The target was LexA, a bacterial repressor, represented by a sequence that may cover just one of its domains: MGYYDSVYSEELPHRAISLYMYLKERTDKKGQCFPAMSTIAEELNLSRRTIQRAVADLEKAGFIKTEQRFRRKGGKSSLLYTILK

The binder was an antibody Fv, which started from these chains: VH: EVQLQESGPSLVKPSQTLSLTCSVTGDSRRKLIWSWIRKFPGNKLEYMGYIFFLGQRHYHPSLKSRISITRDTSKNQYYLQLNSVTTEDTATYYCASDLRNVWGAGTTVTVSS VL: DIVLTQSPATLSVTPGDSVSLSCRASQSIDDDLHWYQQKSHESPRLLIKYADQLESGIPSRFSGSGSGTDFTLSINSVETEDFGMYFCQQSKKNTSTFGGGTKLEIK

The predicted pose of the binder on its target:
Amino acid sequence: MGYYDSVYSEELPHRAISLYMYLKERTDKKGQCFPAMSTIAEELNLSRRTIQRAVADLEKAGFIKTEQRFRRKGGKSSLLYTILK
Amino acid sequence: EVQLQESGPSLVKPSQTLSLTCSVTGDSRRKLIWSWIRKFPGNKLEYMGYIFFLGQRHYHPSLKSRISITRDTSKNQYYLQLNSVTTEDTATYYCASDLRNVWGAGTTVTVSS
Amino acid sequence: DIVLTQSPATLSVTPGDSVSLSCRASQSIDDDLHWYQQKSHESPRLLIKYADQLESGIPSRFSGSGSGTDFTLSINSVETEDFGMYFCQQSKKNTSTFGGGTKLEIK
Repeated sequence: MGYYDSVYSEELPHRAISLYMYLKERTDKKGQCFPAMSTIAEELNLSRRTIQRAVADLEKAGFIKTEQRFRRKGGKSSLLYTILK
Repeated sequence: EVQLQESGPSLVKPSQTLSLTCSVTGDSRRKLIWSWIRKFPGNKLEYMGYIFFLGQRHYHPSLKSRISITRDTSKNQYYLQLNSVTTEDTATYYCASDLRNVWGAGTTVTVSS
Repeated sequence: DIVLTQSPATLSVTPGDSVSLSCRASQSIDDDLHWYQQKSHESPRLLIKYADQLESGIPSRFSGSGSGTDFTLSINSVETEDFGMYFCQQSKKNTSTFGGGTKLEIK
């Protein structure tokens, strides 16, 4: 209730709200998920540029944090998203 | 793949409550935001508000005191309620999904005594 | 509210002409600007999302440009089915708004 009011009171762009809800639908018990950028782009029908801007919007507003994940051999994998609010 | 259809009364008296239904058919699993938009005489569009698939809502501030957007997920329907209407609420009302470019056909509502 | 001012209000052209429609925002909205077409007795149709991203199924004669406050919808070689109303919409703020529209009509 109040937490959802907080999201809307931040005057976030619709791209950011859409991404937030996408991520929240996919989080585990720790509030974490790691969908690939290509998967997010396909499922939301948005460009990578728009999704990257939405990630930045959410991070700046404190709704998520991201962490770069690495494969066992050190190569980069998809980001780990953590829902903070 | 997703189709939307608005339904409800075409004539409502001033001071009454306008109630409209958006019926959704097809695969809506990827749709996250369900919006209501209206077009006034003179071709002016107003974004009235929306509801997220998890139930969160946002309303245009000018309507916040008299608008309600709700849903029934078991029926795949979304509802608009607008209280205390006046003739200035005469418009064609549309429901739409997020930016996936799906709009209903629209329903024209006249507010008149 | 963010005000979107569309100009001109009416644009009269002959099929085959190339045209540009303007949308100006009262404050920066980054690239969160979308273009819709609405023909008589039809629902709006999304043409361009996020300033310059052509929606699937929309003819390539439509294109969008701009960022910040000044945005343009361009139609290269207008066809007879293109006449109608064109609206811009911003989604930068949670309270989204539409422009007043431009009527594209046959000369």

The site combined a loop and helix running from Y8 to about E25 with a second patch from E42 to R53. It offered acidic side chains such as E10, E11 and E43, basic ones such as R15, R49 and R53, and greasy ones such as I17, M21 and L46.

All structures and binding outcomes here came from computation, and none was measured. Each design was compared with the parent sequence, meaning the best one up to that point. Binder residues are marked VH or VL and numbered sequentially along each chain, without an antibody numbering scheme; unmarked residues belong to LexA.

The first design combined VH F53H and VL Q53E. The phenylalanine had rested against E25, and the glutamine had hydrogen-bonded to S47 and T50. The pair was predicted to boost binding and entered the parent sequence. VH H53 now hydrogen-bonded to E25, while VL E53 kept the bond to S47. A polar ring plausibly suited a carboxylate, and an acid the neighbourhood of R49, but their contributions could not be separated.

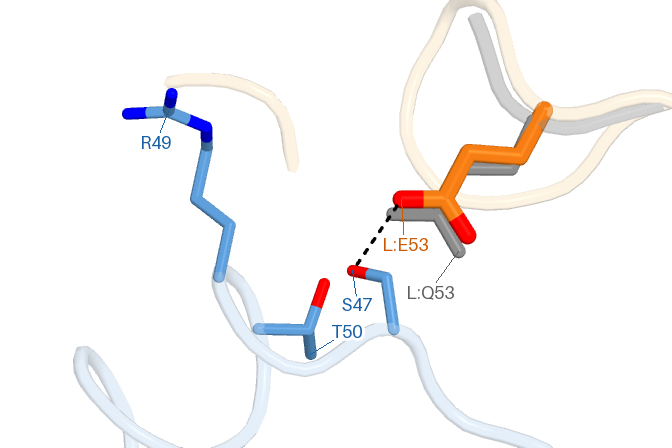
VL Q53E beside S47, R49 and T50, with the old side chain in gray, the new one in orange and target residues in blue. These views use one predicted model apiece and draw its polar contacts as dashes; the text counts only contacts that most of the models share.

VL D31Y and VL D32F replaced two aspartates that formed salt bridges with R15, the former also reaching R53. Together they were predicted to diminish binding sharply. The complex could not be modelled reliably, so no new contacts could be read. Exchanging both charges for bulky rings probably left the arginines poorly matched.

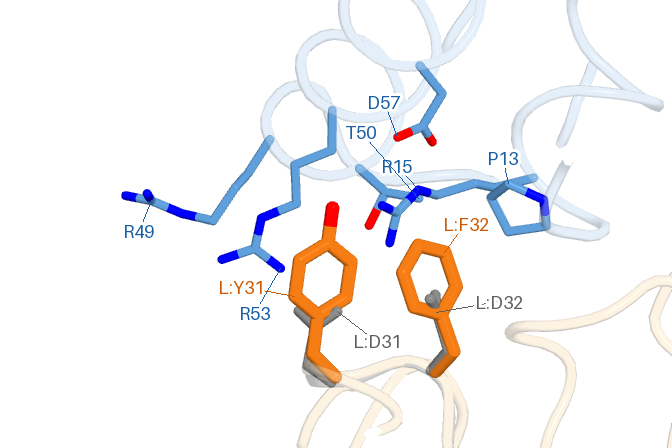
VL D31Y and VL D32F near R15, R49 and R53, with the variant overlaid on the parent's pose.

Next came VL K92R, at a lysine close to the similarly charged R15, and VL S96G, at a serine that grazed H14. This design was predicted to diminish binding. The arginine still placed positive charge by R15, and H14 lost contact with VH Y47 and VH R100. Glycine may have loosened the loop, though either replacement could have been responsible.

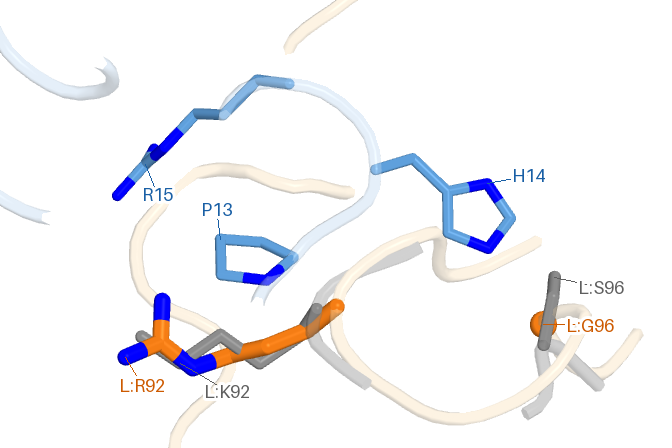
VL K92R and VL S96G near P13, H14 and R15.

VH Y50R, made alone, replaced a CDR-H2 tyrosine that only brushed H14 and I17. It was predicted to boost binding greatly and was carried forward. The arginine itself made little contact with H14, but VH I33 and VH H53 settled against M21, and VH F52 against Y8. The benefit may have come through these neighbours, since the arginine's own contacts did not explain it.

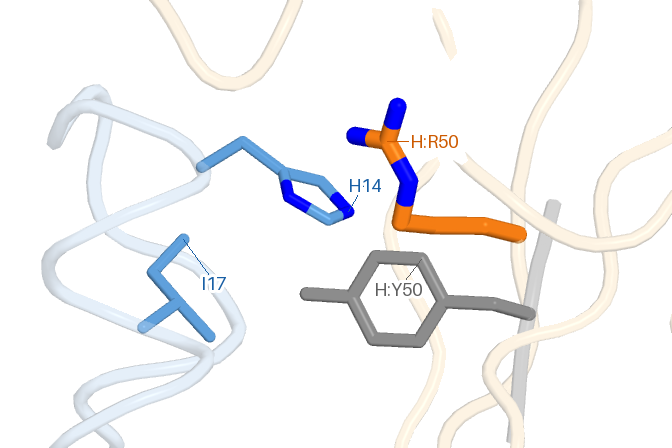
VH Y50R beside H14 and I17.

VH Q56E was then paired with VL S96Y. The glutamine lay against Y8, whereas the serine had no consistent partner on LexA. A large loss of binding was predicted. The glutamate stayed on Y8, and the tyrosine pressed against H14 and hydrogen-bonded to it, while VH D98 lost its own bond to H14. The added ring may have crowded that histidine, so a new contact was not necessarily a useful one.

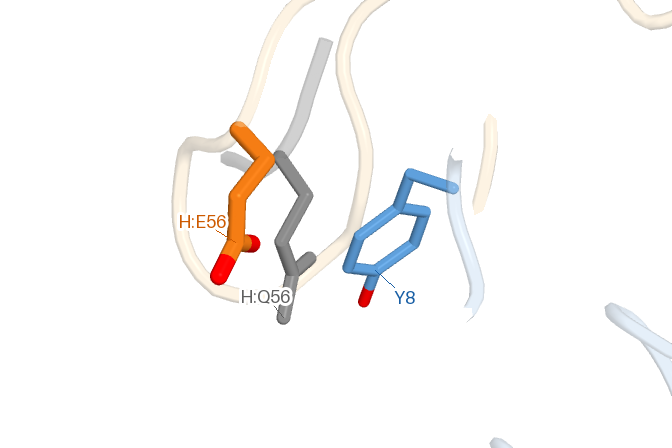
VH Q56E beside Y8.

Another design joined VH R50Y to VH H53L, altering the arginine at the edge of H14 and the histidine that touched M21 and hydrogen-bonded to E25. It was predicted to diminish binding strongly. The tyrosine skimmed H14 and I17, the leucine scarcely reached E25, and VH I33 left M21. Undoing the earlier gain at VH position 50 probably accounted for much of the loss.

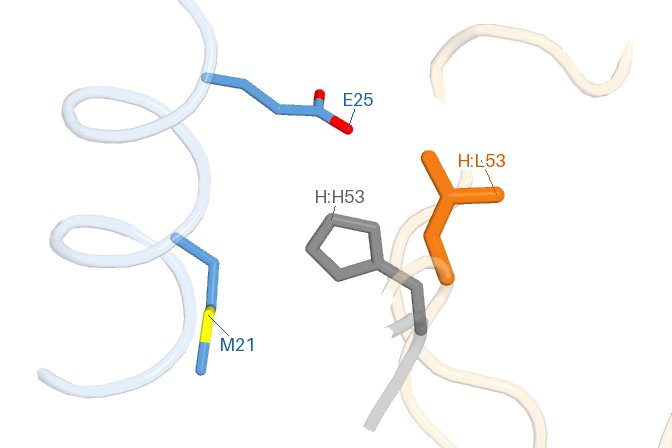
VH H53L near M21 and E25.

VH Q56E, at the Y8 contact, was tried again with VL N94S. This CDR-L3 asparagine hydrogen-bonded with the loop at Y8, E10, E11 and L12, partly through its backbone, and leaned on E11 and I17. Predicted binding fell steeply. The glutamate remained against Y8, but the serine made only glancing contacts. It was probably too short to hold the target's loop as asparagine had.

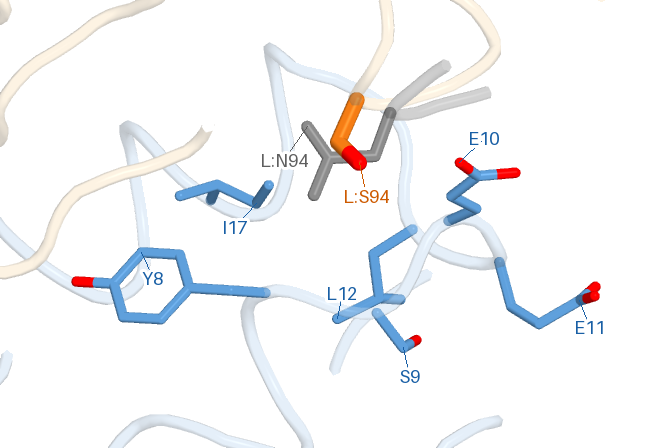
VL N94S beside the Y8 to L12 loop and I17.

VH I33Q and VL K92I replaced an isoleucine resting on M21 and the lysine near R15. They were predicted to leave binding about the same, and the parent sequence stood. The glutamine hydrogen-bonded to H14 and S18, and the new isoleucine removed the like-charge pairing while making little contact. These apparent gains may have been offset elsewhere, as VH D98 and VH L99 let go of H14.

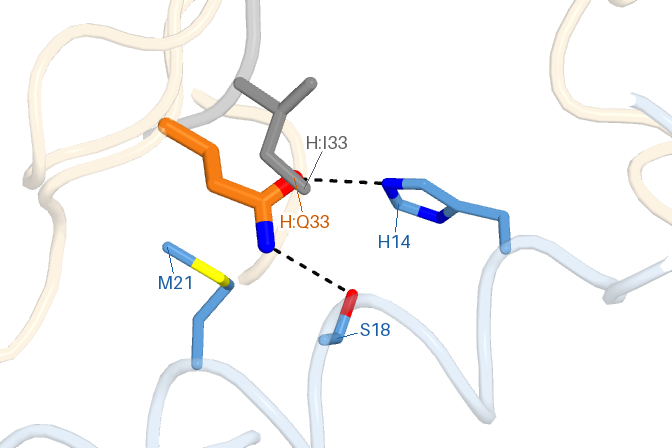
VH I33Q among H14, S18 and M21.

The following design coupled VH Q56E, again at the residue against Y8, with VL D32N, at an aspartate salt-bridged to R15. It was predicted to boost binding and became the parent sequence. The glutamate kept Y8, and the asparagine only lightly touched P13 and R15. VH R50 now lay against H14 and hydrogen-bonded to it, as VH D98 withdrew, and VL E53 met R49. The lost salt bridge thus appeared dispensable. Neither replacement could be credited alone, but the result suggested that VL S96Y and VL N94S had driven the earlier losses with VH Q56E.

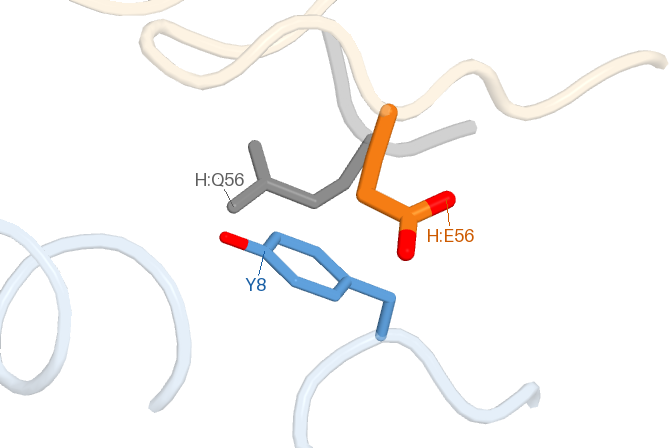
VH Q56E next to Y8.

VL N32L and VL K92Y altered two residues in light contact with LexA, the asparagine at P13 and R15 and the lysine at L12 and P13. The combination was predicted to diminish binding markedly. Leucine fitted against P13 and R15, and tyrosine hardly engaged the loop, while VH R50 lost H14 and VL E53 lost its packing with R49. Extra hydrophobic bulk here may have disturbed the wider fit.

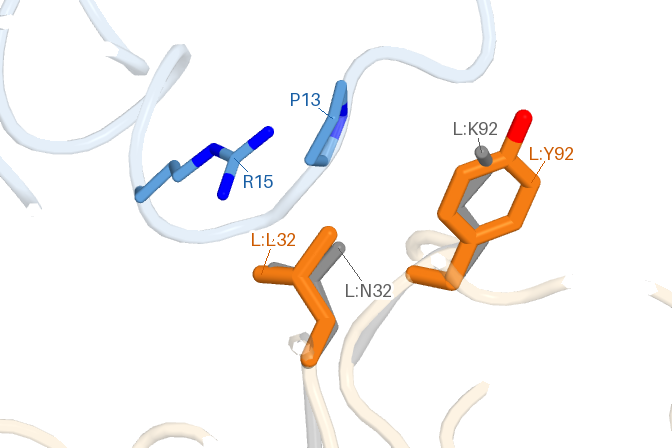
VL N32L and VL K92Y near P13 and R15.

VH R50Y was then made by itself, removing the arginine that lay against H14 and hydrogen-bonded to it. The replacement was predicted to diminish binding. Tyrosine merely brushed Y8, H14 and I17, and contacts with M21, E10 and E11 disappeared elsewhere. Isolated in both directions, this exchange favored arginine, perhaps because its flexible, polar side chain fitted beside H14 better than a rigid ring.

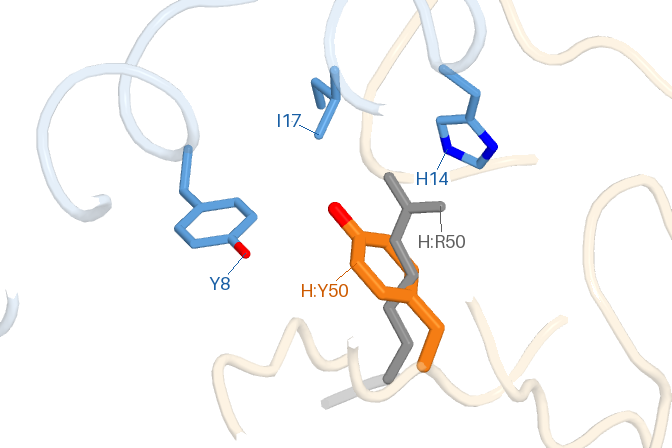
VH R50Y near Y8, H14 and I17.

VH R30N changed an arginine salt-bridged to E43, and VH H53K a histidine lying on M21. Predicted binding was essentially unchanged, so neither was kept. The asparagine still touched E43, and the lysine formed a salt bridge with E25. One ion pair may simply have compensated for the other.

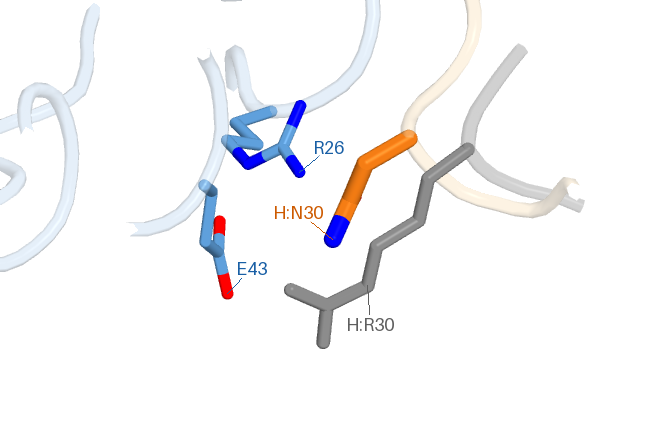
VH R30N near R26 and E43.

In VH R100Q with VL D52E, the old arginine had hydrogen-bonded to the backbone of E43, and the aspartate had paired with R49. This design was predicted to bind about as well as the parent sequence, which was retained. The glutamine lost the E43 bond and just reached H14, while the glutamate preserved the salt bridge. Either acid seemed able to serve R49, and the backbone bond looked expendable.

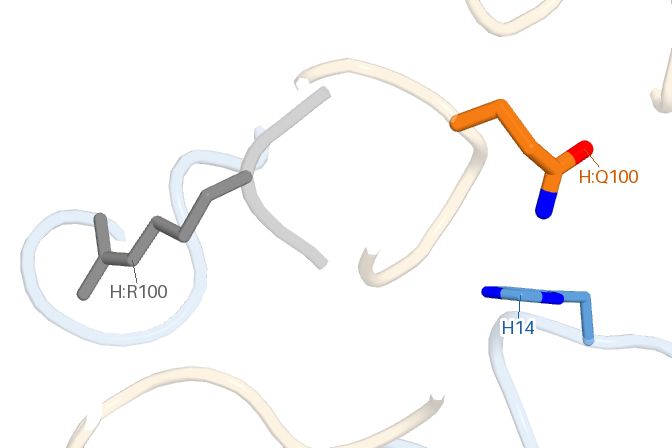
VH R100Q near H14, with the old binder overlaid on the new pose.

VH R100I, at that same E43 contact, was combined with VL S91R, whose serine sat against H14 and shared a backbone hydrogen bond with it. The pair was predicted to diminish binding severely. The isoleucine found no lasting partner, and the new arginine kept the serine's contacts, leaving the loss unexplained by them. Because VH R100 had already seemed replaceable, the large cation at VL position 91, close to R15, was the likelier cause.

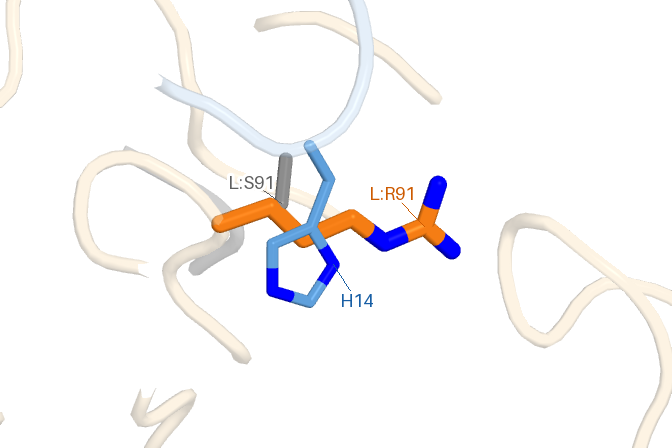
VL S91R beside H14.

VH H53F and VH R100Y put aromatic rings in place of the histidine on M21 and the arginine bonded to the E43 backbone. No appreciable change in binding was predicted, and the parent sequence stayed. Phenylalanine lay against E25, while tyrosine made no consistent contact. Both positions appeared tolerant, although VH R50 lost its hold on H14 here.

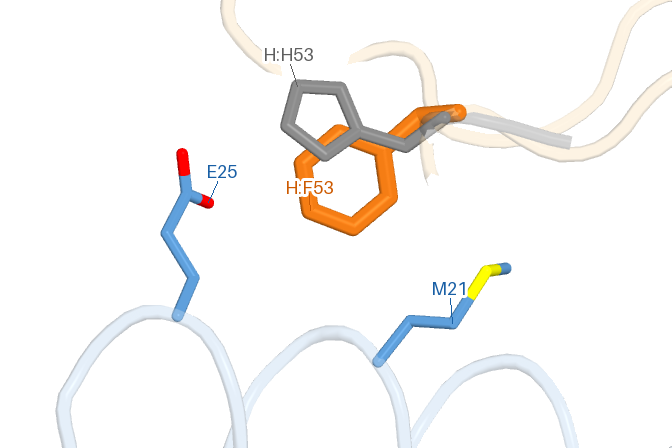
VH H53F near M21 and E25.

VL Y50V was a single replacement of the CDR-L2 tyrosine that spanned R15, L46 and T50 and hydrogen-bonded to R49 through its backbone. It was predicted to diminish binding greatly. Valine retained only T50, and the salt bridge from VL D31 to R49 also went. The broad ring probably supplied a surface for both the arginine and the leucine that a short, branched side chain could not.

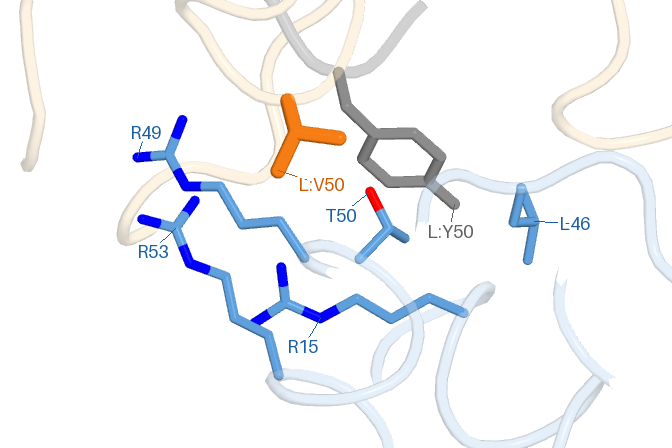
VL Y50V among R15, L46, R49, T50 and R53.

VL N32H was tested with VL S91R, replacing the asparagine that grazed P13 and R15 and the serine held against H14. Predicted binding dropped sharply, and no dependable arrangement of the complex emerged. Both designs containing VL S91R had therefore fared poorly, consistent with crowding or repulsion near H14 and R15, although it was never tested alone.

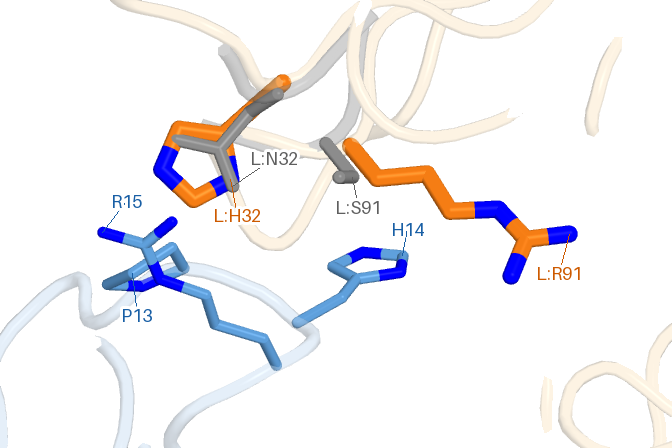
VL S91R and VL N32H near P13, H14 and R15.

VL E55V and VL T95N changed a glutamate at the fringe of N45 and a threonine hydrogen-bonded to E10 through both side chain and backbone. They were predicted to have little effect on binding and were not adopted. Neither new residue kept a stable contact, and VH H58 also released E10, suggesting that these bonds contributed little.

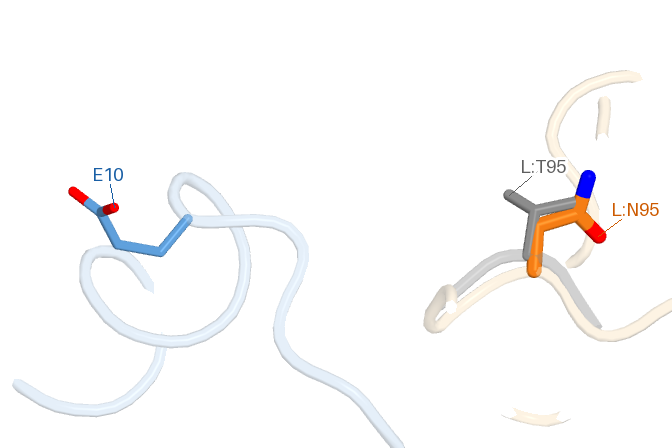
VL T95N beside E10.

The best design overall carried VH Y50R, VH F53H, VH Q56E, VL D32N and VL Q53E. Its interface was modelled with confidence, and together these replacements were predicted to boost binding greatly over the start: VH: EVQLQESGPSLVKPSQTLSLTCSVTGDSRRKLIWSWIRKFPGNKLEYMGRIFHLGERHYHPSLKSRISITRDTSKNQYYLQLNSVTTEDTATYYCASDLRNVWGAGTTVTVSS VL: DIVLTQSPATLSVTPGDSVSLSCRASQSIDDNLHWYQQKSHESPRLLIKYADELESGIPSRFSGSGSGTDFTLSINSVETEDFGMYFCQQSKKNTSTFGGGTKLEIK

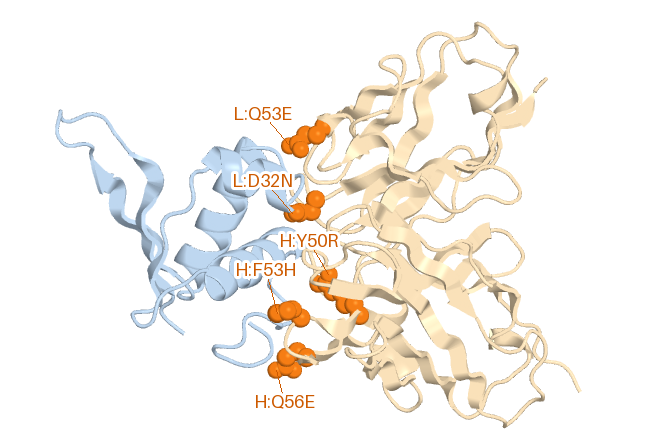
The whole final complex, with LexA in pale blue, the binder in pale orange and side chains that differ from the start as orange spheres.

The predictions favored, most clearly, arginine at VH position 50 beside H14 and tyrosine at VL position 50 across R15, L46 and T50, since single replacements isolated both. Paired replacements gave weaker support for asparagine at VL position 94 along the target's loop and small residues at VL positions 91 and 96 near H14. The favored design met R15, R49 and R53 with acids at VL positions 31, 52 and 53, and covered Y8, I17 and M21 with VH F52, which was never varied. VH positions 30, 53 and 100 and VL positions 55 and 95 appeared more forgiving.

The changes to avoid were shrinking VL Y50 or VL N94, returning VH R50 to tyrosine, and adding bulk or positive charge around H14 and R15. That last caution extended to VL position 32, where aspartate and asparagine were accommodated but every design with a larger or greasier residue was predicted to bind much more weakly.